The target is an RNA-binding protein from Robiginitomaculum sp.

Target sequence: MSEAEGSLRLDLWLYRTRFFKTRTLATAFAAKGKVRISRFGAVRRAKNGAAHVQADDVLTFAQKQRITMIKVLAMPERRGPATEAGQCYEPVEEKHV

Starting minibinder: QEEEEEEEWLMEMMIILIKNLKKYSKQQLINIIEFIARRLGRKEGGGAAAAAAAAAAAIITIIIKILDQEREYMTEEDKQRLLRRVRRVLRQQ

A model of the two together, with the target as the first chain:
Amino acid sequence: MSEAEGSLRLDLWLYRTRFFKTRTLATAFAAKGKVRISRFGAVRRAKNGAAHVQADDVLTFAQKQRITMIKVLAMPERRGPATEAGQCYEPVEEKHV
Amino acid sequence: QEEEEEEEWLMEMMIILIKNLKKYSKQQLINIIEFIARRLGRKEGGGAAAAAAAAAAAIITIIIKILDQEREYMTEEDKQRLLRRVRRVLRQQ
């Protein structure tokens, strides 16, 4: 069945949304355990790229000297152009205070 | 073991954030700092460890207020001074 039916592997998501140029790079990065997934108010460390992400998850990680904190909006079915990738997530809005 | 990994990850995040302040909007900075501070405040600890985490969060909040006013003009020396302060608080040195 399609991985886009509500959840997707973290490494595929990172690759398809163009955070990483290749699937292999995304898998290697996720395997370092440096991605945090916030779901239902709880924060968990993704152990590797097999962890699944779903809509409304917040992903927090650092790449290329940049911290990314984004809310997952969609699970892309392919690695499309940058505009398509950008529609799959949004910056986190203020939710504290 | 996992506590040490989380602490190292949080320190790495702070270092990257401080070195790259101009890349973020004011709201992004607040969100990232509050995320870091919340996780520091969740550390298990006898009173000393919990107090250090709370102090780190307070110091980070003050630094954000200062950076909100001056982030465009911070020199590299200012950034390094800030990083030394953060490291001291987080490591209780």

All structures and binding effects described here are computed, and none has been measured.

The first variant makes the binder swaps Glu5Trp and Glu6Asp in helix 1, where the glutamates form salt bridges with target Arg45 and Arg36, respectively. Predicted affinity falls. Trp5 lies against target Gly33, Lys34, Arg36 and Arg45, and Asp6 keeps its bridge, but binder Asn20 loses a hydrogen bond to the target's Gln65 backbone. The bulky ring or shorter acid may shift the helix.

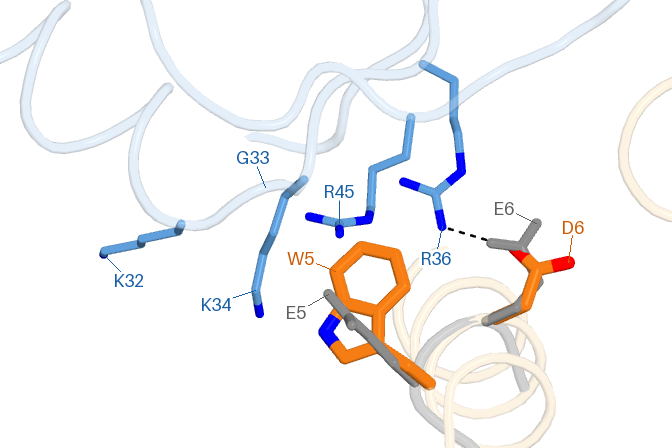
Glu5Trp and Glu6Asp near target Lys34, Arg36 and Arg45, with old side chains gray, new ones orange and target residues blue. These views use one predicted model apiece and draw its polar contacts as dashes; the description keeps to bonds found in a majority of the models.

Tyr24Phe changes a loop residue that touches target Ile67 and hydrogen-bonds to its backbone, while Phe35Ser changes a helix 2 ring resting on target Val43, Thr60 and Met69. The pair is predicted to be very harmful. No reliable complex emerges, plausibly because a hydrogen-bonding hydroxyl and a large nonpolar surface disappear together.

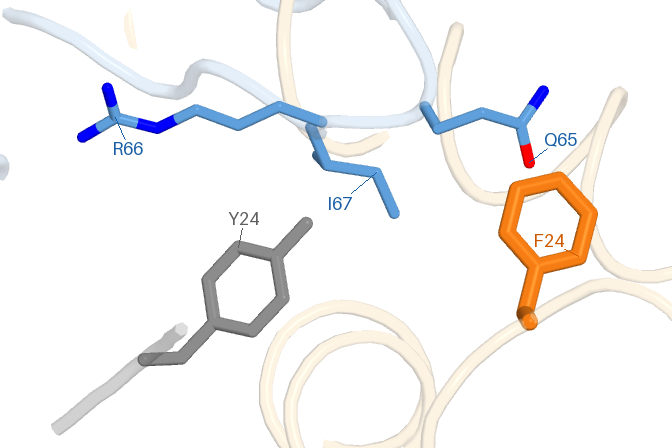
Tyr24Phe, overlaid on the baseline pose, by target Gln65, Arg66 and Ile67.

Glu5Gly removes the bridge to target Arg45, and Lys23Met replaces a helix 1 residue that grazes target Gln65. These swaps are predicted to be harmless, with no real gain, and the baseline stays. Met23 meets target Arg66, and binder Phe35 reaches target Arg36. The Glu5 bridge appears dispensable, unless these contacts compensate.

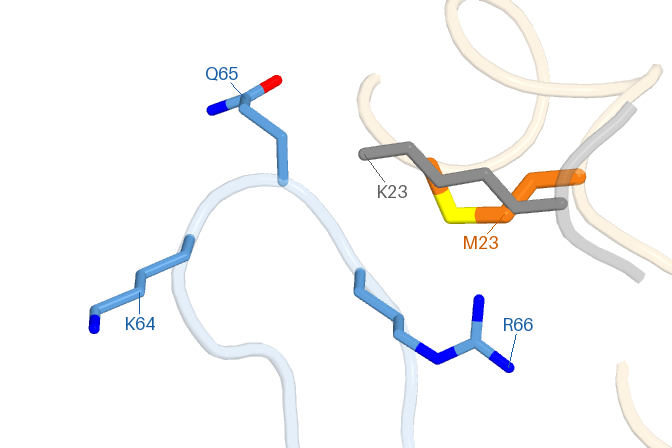
Lys23Met beside target Lys64, Gln65 and Arg66.

Next come Trp9Asp and Asn20Tyr in helix 1. Trp9 lies against target Lys34, Arg36 and Thr60 and hydrogen-bonds to the Lys34 backbone; Asn20 bonds to the target's Gln65 backbone. Predicted affinity falls sharply, and the binder's placement becomes uncertain. Aspartate cannot supply the indole's surface or hydrogen-bond donor, and tyrosine may be too long for the asparagine's site.

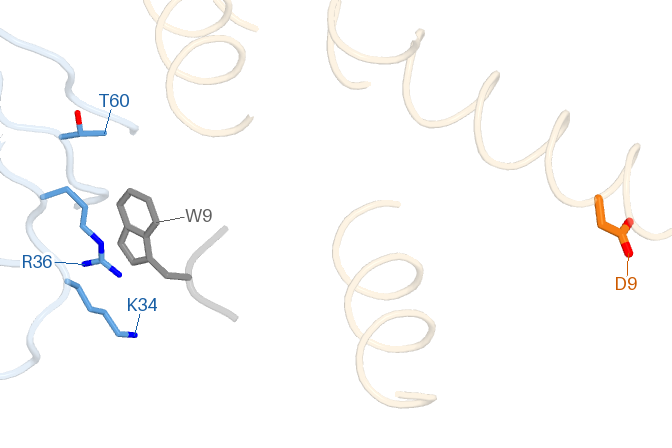
Trp9Asp, overlaid on the baseline pose, with target Lys34, Arg36 and Thr60.

Trp9Leu replaces the same ring, alongside Glu12Ile, which removes a salt bridge to target Lys34. The variant is predicted to be very harmful and has no dependable binding mode. Both polar links to that lysine are gone, and greasy side chains alone seem a poor substitute.

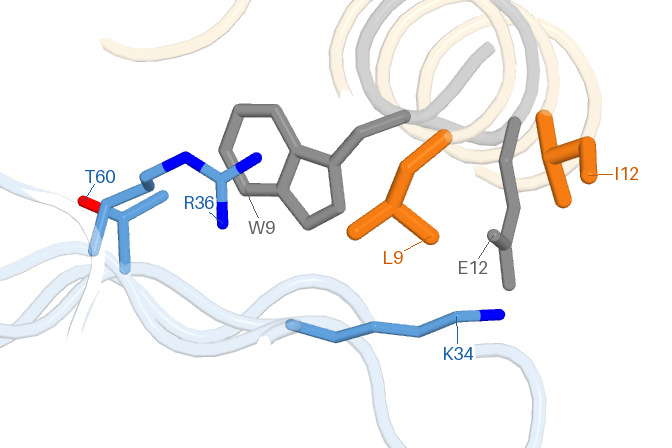
Trp9Leu and Glu12Ile, overlaid on the baseline pose, near target Lys34, Arg36 and Thr60.

Glu12Phe replaces the partner of target Lys34, and Glu34Asp shortens a helix 2 residue that only brushes target His96. Predicted affinity drops steeply, leaving the interface unresolved. Phenylalanine might crowd the area around binder Trp9, and aspartate favors helices less than glutamate, but the cause is unclear.

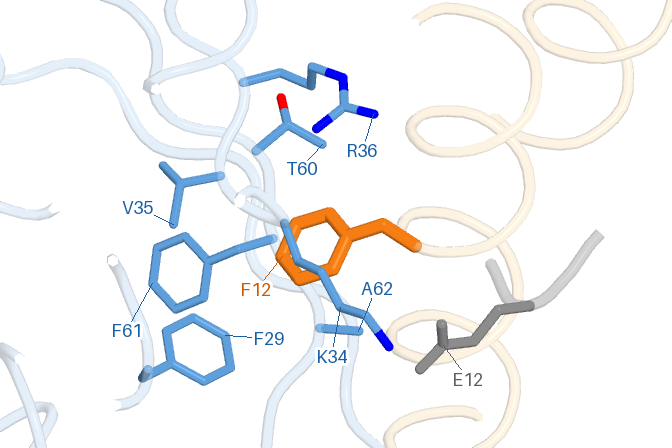
Glu12Phe, overlaid on the baseline pose, near target Phe29, Lys34, Thr60 and Ala62.

Glu6Met takes away the bridge to target Arg36, while Asn20Asp alters the amide bonded to the target's Gln65 backbone. Together they are predicted to be very harmful, and no trustworthy arrangement remains. Aspartate is similar in shape to asparagine but cannot donate a side-chain hydrogen bond, which may compound the lost charge pairing.

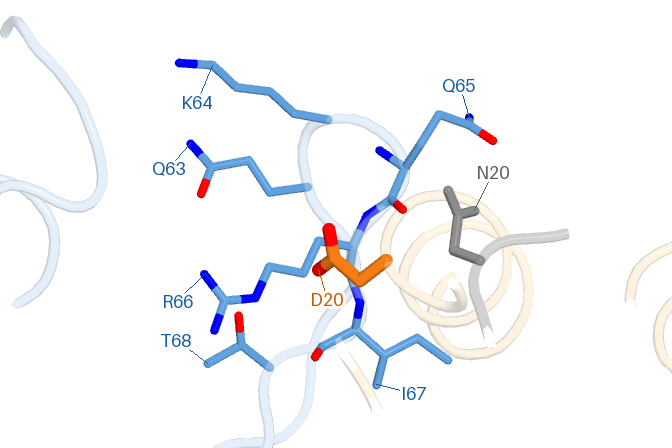
Asn20Asp, overlaid on the baseline pose, beside target Lys64, Gln65 and Arg66.

Leu21Asn changes a helix 1 residue with no consistent target contact, and Asn31Ala removes a helix 2 hydrogen bond to the target's Val92 backbone. Predicted affinity rises, making this the baseline. Ala31 nestles against target Val92 and Glu93, binder Gln27 gains a main-chain hydrogen bond with target Glu94, and binder Ile30 touches Glu94 too. The smaller side chain probably lets the target's tail approach helix 2, although Asn21, still off the interface, could contribute.

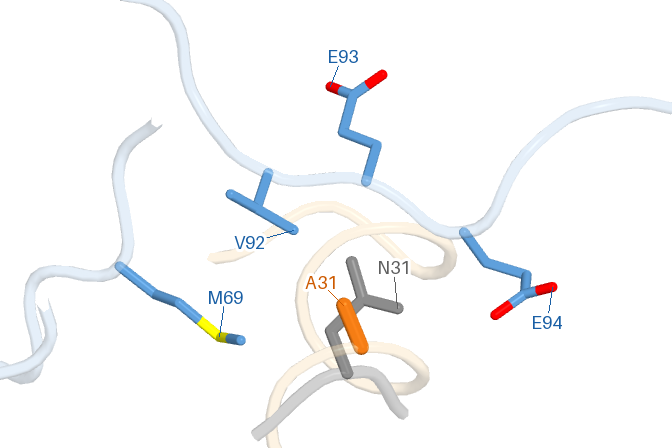
Asn31Ala with target Met69, Val92, Glu93 and Glu94.

On this baseline, Glu6Arg reverses the charge facing target Arg36, and Met13Leu changes a helix 1 contact with target Ile67. The combination is predicted to be harmful. Leu13 still meets Ile67, whereas Arg6 hardly reaches Arg36. Trading attraction for like charges is a likely cause, though leucine's branched shape may also matter.

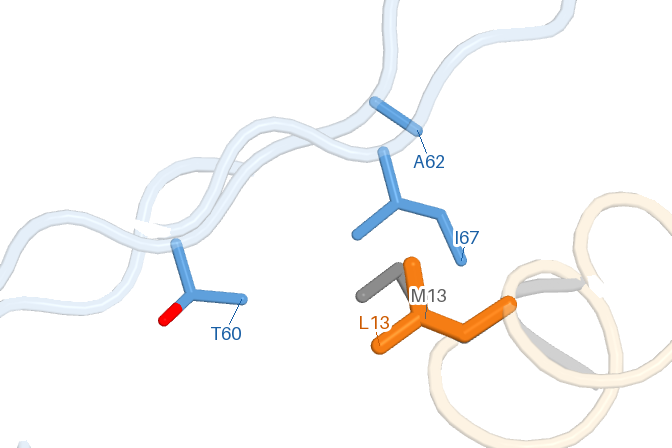
Met13Leu near target Thr60, Ala62 and Ile67.

Leu17Pro and Tyr24Glu both replace residues touching target Ile67, the tyrosine also bonding to its backbone. Predicted affinity plunges, and the binder finds no clear position. Proline probably distorts helix 1, while glutamate brings charge to a nonpolar contact.

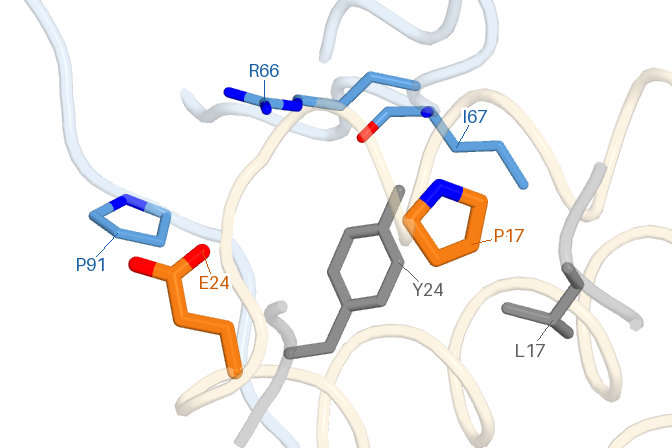
Tyr24Glu and Leu17Pro, overlaid on the baseline pose, by target Arg66, Ile67 and Pro91.

Asn20Gln lengthens the amide bonded to the target's Gln65 backbone, and Gln28Asn shortens a helix 2 residue lying against target Pro91 and Glu93. Predicted affinity falls. Asn28 hydrogen-bonds to the target's Val92 backbone, but Gln20 loses its bond and merely skims Gln65. This suggests that reach matters at position 20.

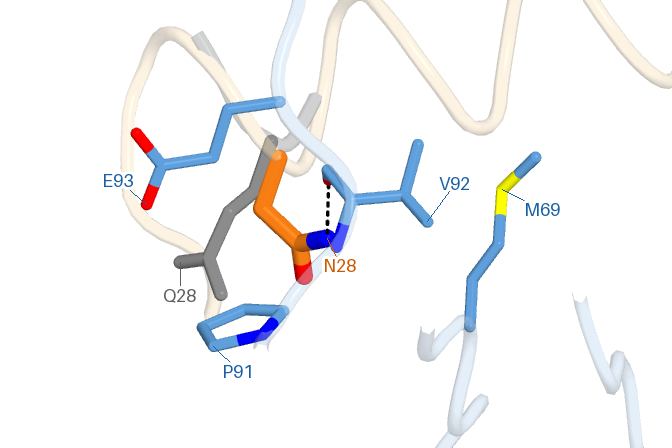
Gln28Asn beside target Pro91, Val92 and Glu93.

Leu17Phe and Ile32Leu reshape the binder's contacts with target Ile67; Ile32, in helix 2, also touches target Met69. The variant is predicted to be very harmful, with no credible docking. Both replacements are hydrophobic, so this patch probably demands a particular size and branching.

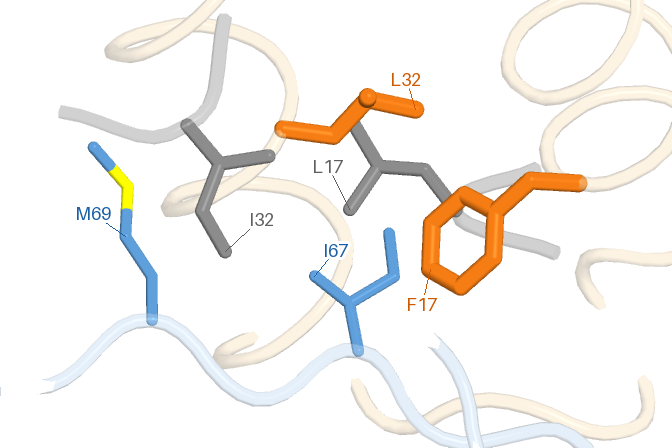
Ile32Leu and Leu17Phe, overlaid on the baseline pose, with target Ile67 and Met69.

Met13Lys changes another contact with target Ile67, and Glu34Gln neutralizes an acid that now sits near target Glu94. A large fall in predicted affinity follows, and the interface cannot be modelled with confidence. Burying lysine's charge against isoleucine plausibly outweighs any relief of repulsion.

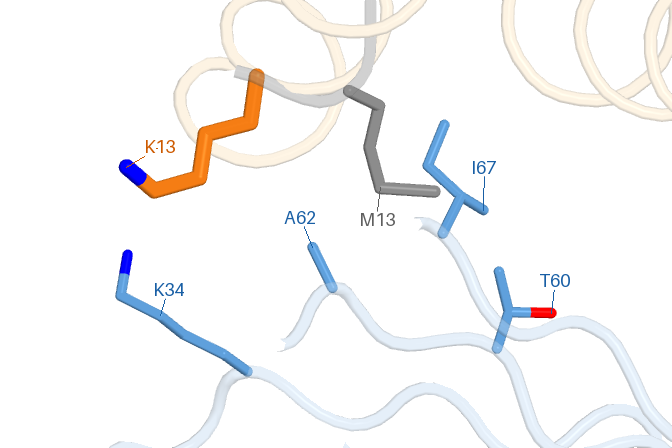
Met13Lys, overlaid on the baseline pose, near target Lys34, Thr60, Ala62 and Ile67.

Trp9Asn and Tyr24Leu replace the aromatics that hydrogen-bond to the backbones of target Lys34 and Ile67. This pair is predicted to be very harmful. No convincing complex forms, probably because asparagine lacks tryptophan's reach and surface, and leucine lacks tyrosine's hydroxyl.

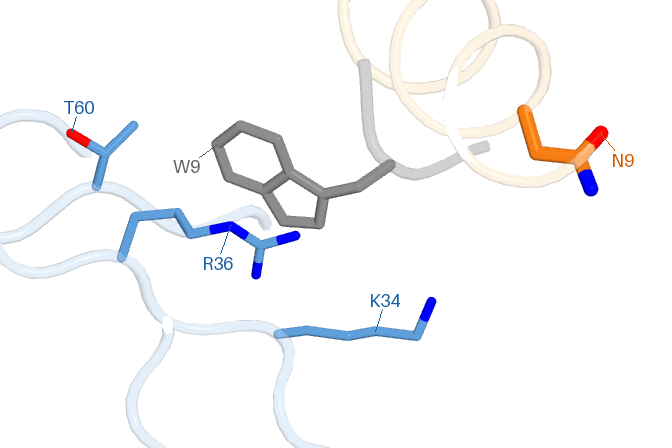
Trp9Asn, overlaid on the baseline pose, with target Lys34, Arg36 and Thr60.

Ile30Thr and Glu34His alter two helix 2 neighbors of target Glu94, one touching it and one sharing its charge. The swaps are predicted to be helpful and join the baseline. Thr30 keeps the contact, His34 hydrogen-bonds to Glu94, and binder Arg38 replaces binder Arg85 as its salt-bridge partner. Turning repulsion into attraction likely helps, though the swaps are not separated. The gain comes despite binder Glu12 losing its bridge to target Lys34.

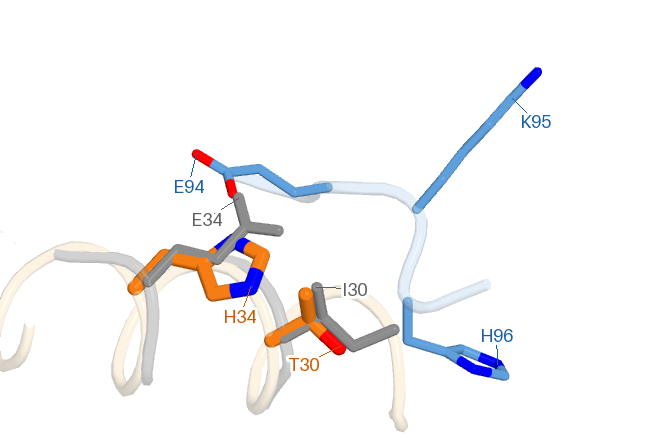
Ile30Thr and Glu34His beside target Glu94, Lys95 and His96.

Ala31His enlarges the residue against target Val92, Glu93 and Glu94, while Arg38Lys changes the partner bridging to Glu94. Predicted affinity falls. His31 adds hydrogen bonds to the target's backbone and the binder's Glu12 bridge returns, but Lys38 only grazes target Val97, and binder Gln27 and Thr30 lose their holds on Glu94. Histidine may push the tail away, or lysine may fail to secure it.

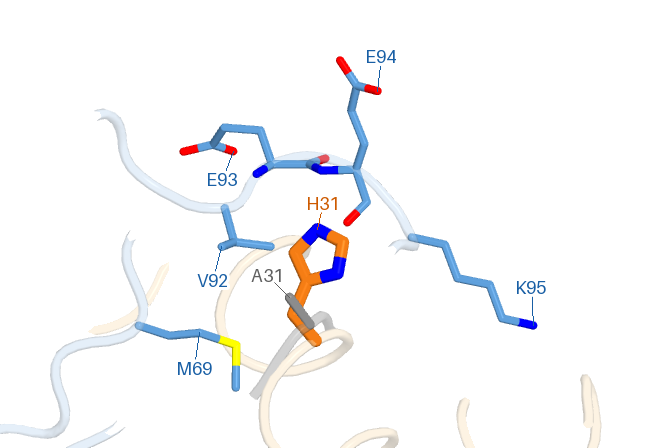
Ala31His among target Met69, Val92, Glu93 and Glu94.

Tyr24Lys replaces the ring bonded to the target's Ile67 backbone, and Arg38Tyr removes the bridge to target Glu94. The changes are predicted to be very harmful, leaving the binding geometry in doubt. Flexible lysine is probably a poor stand-in for the ring, and tyrosine has no positive charge to offer the acid.

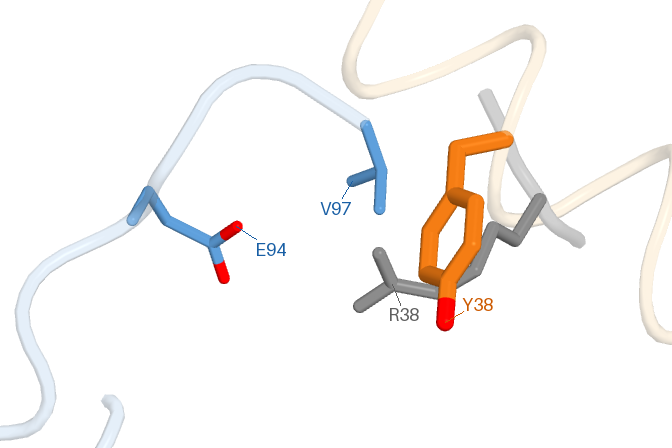
Arg38Tyr near target Glu94 and Val97.

Gln27Gly removes a helix 2 side chain touching target Glu93 and Glu94, and Ile63Val trims a helix 3 residue with no regular target contact. Predicted affinity rises, and both swaps are kept. Gly27 retains the main-chain hydrogen bond with Glu94, while binder Gln28, Asn20 and Glu12 regain contact with target Glu93, Gln65 and Lys34, respectively. Glycine may give the tail room to settle, though Val63 could act through the binder's fold.

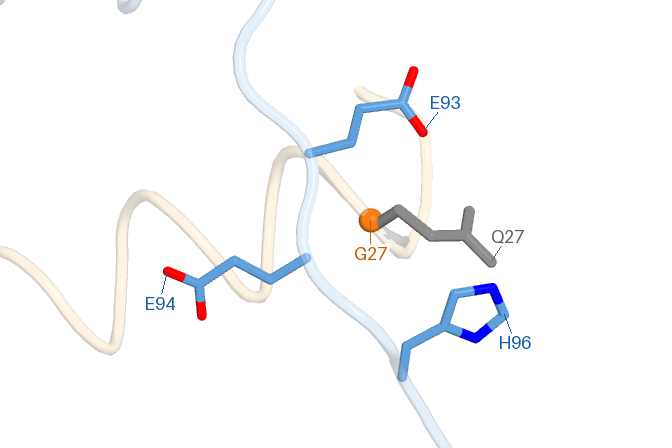
Gln27Gly beside target Glu93, Glu94 and His96.

This last variant is the best overall. It carries Leu21Asn, Gln27Gly, Ile30Thr, Asn31Ala, Glu34His and Ile63Val, has a confidently modelled interface, and is predicted to bind far better than the start.

Final sequence: QEEEEEEEWLMEMMIILIKNNKKYSKGQLTAIIHFIARRLGRKEGGGAAAAAAAAAAAIITIVIKILDQEREYMTEEDKQRLLRRVRRVLRQQ

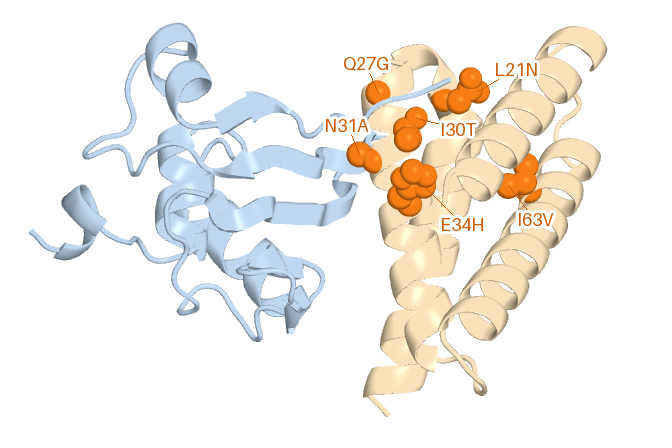
The final complex, with the target pale blue, the binder pale orange and side chains that differ from the start as orange spheres.

The predictions favor a closely fitted nonpolar center, with binder Met13, Ile16, Leu17 and Ile32 around target Ile67, and Phe35 over target Val43, Thr60 and Met69. Around it, they favor side chains able to hydrogen-bond to the target's backbone: Trp9 to Lys34, the short amide of Asn20 to Gln65, and Tyr24 to Ile67. Acids at binder positions 6 and 12 suit target Arg36 and Lys34, while position 5 appears less important.

Along the target's acidic tail, the predictions favor small residues at binder positions 27 and 31, with Thr30, His34 and Arg38 surrounding target Glu94. Binder helix 4 adds contacts with target Lys95 and Val97. Because every swap came with a partner, these individual preferences remain inferences. The changes to avoid are removing the aromatic anchors, putting charge or proline into the nonpolar center, reshaping its side chains, and placing like charges opposite target Arg36 or Glu94.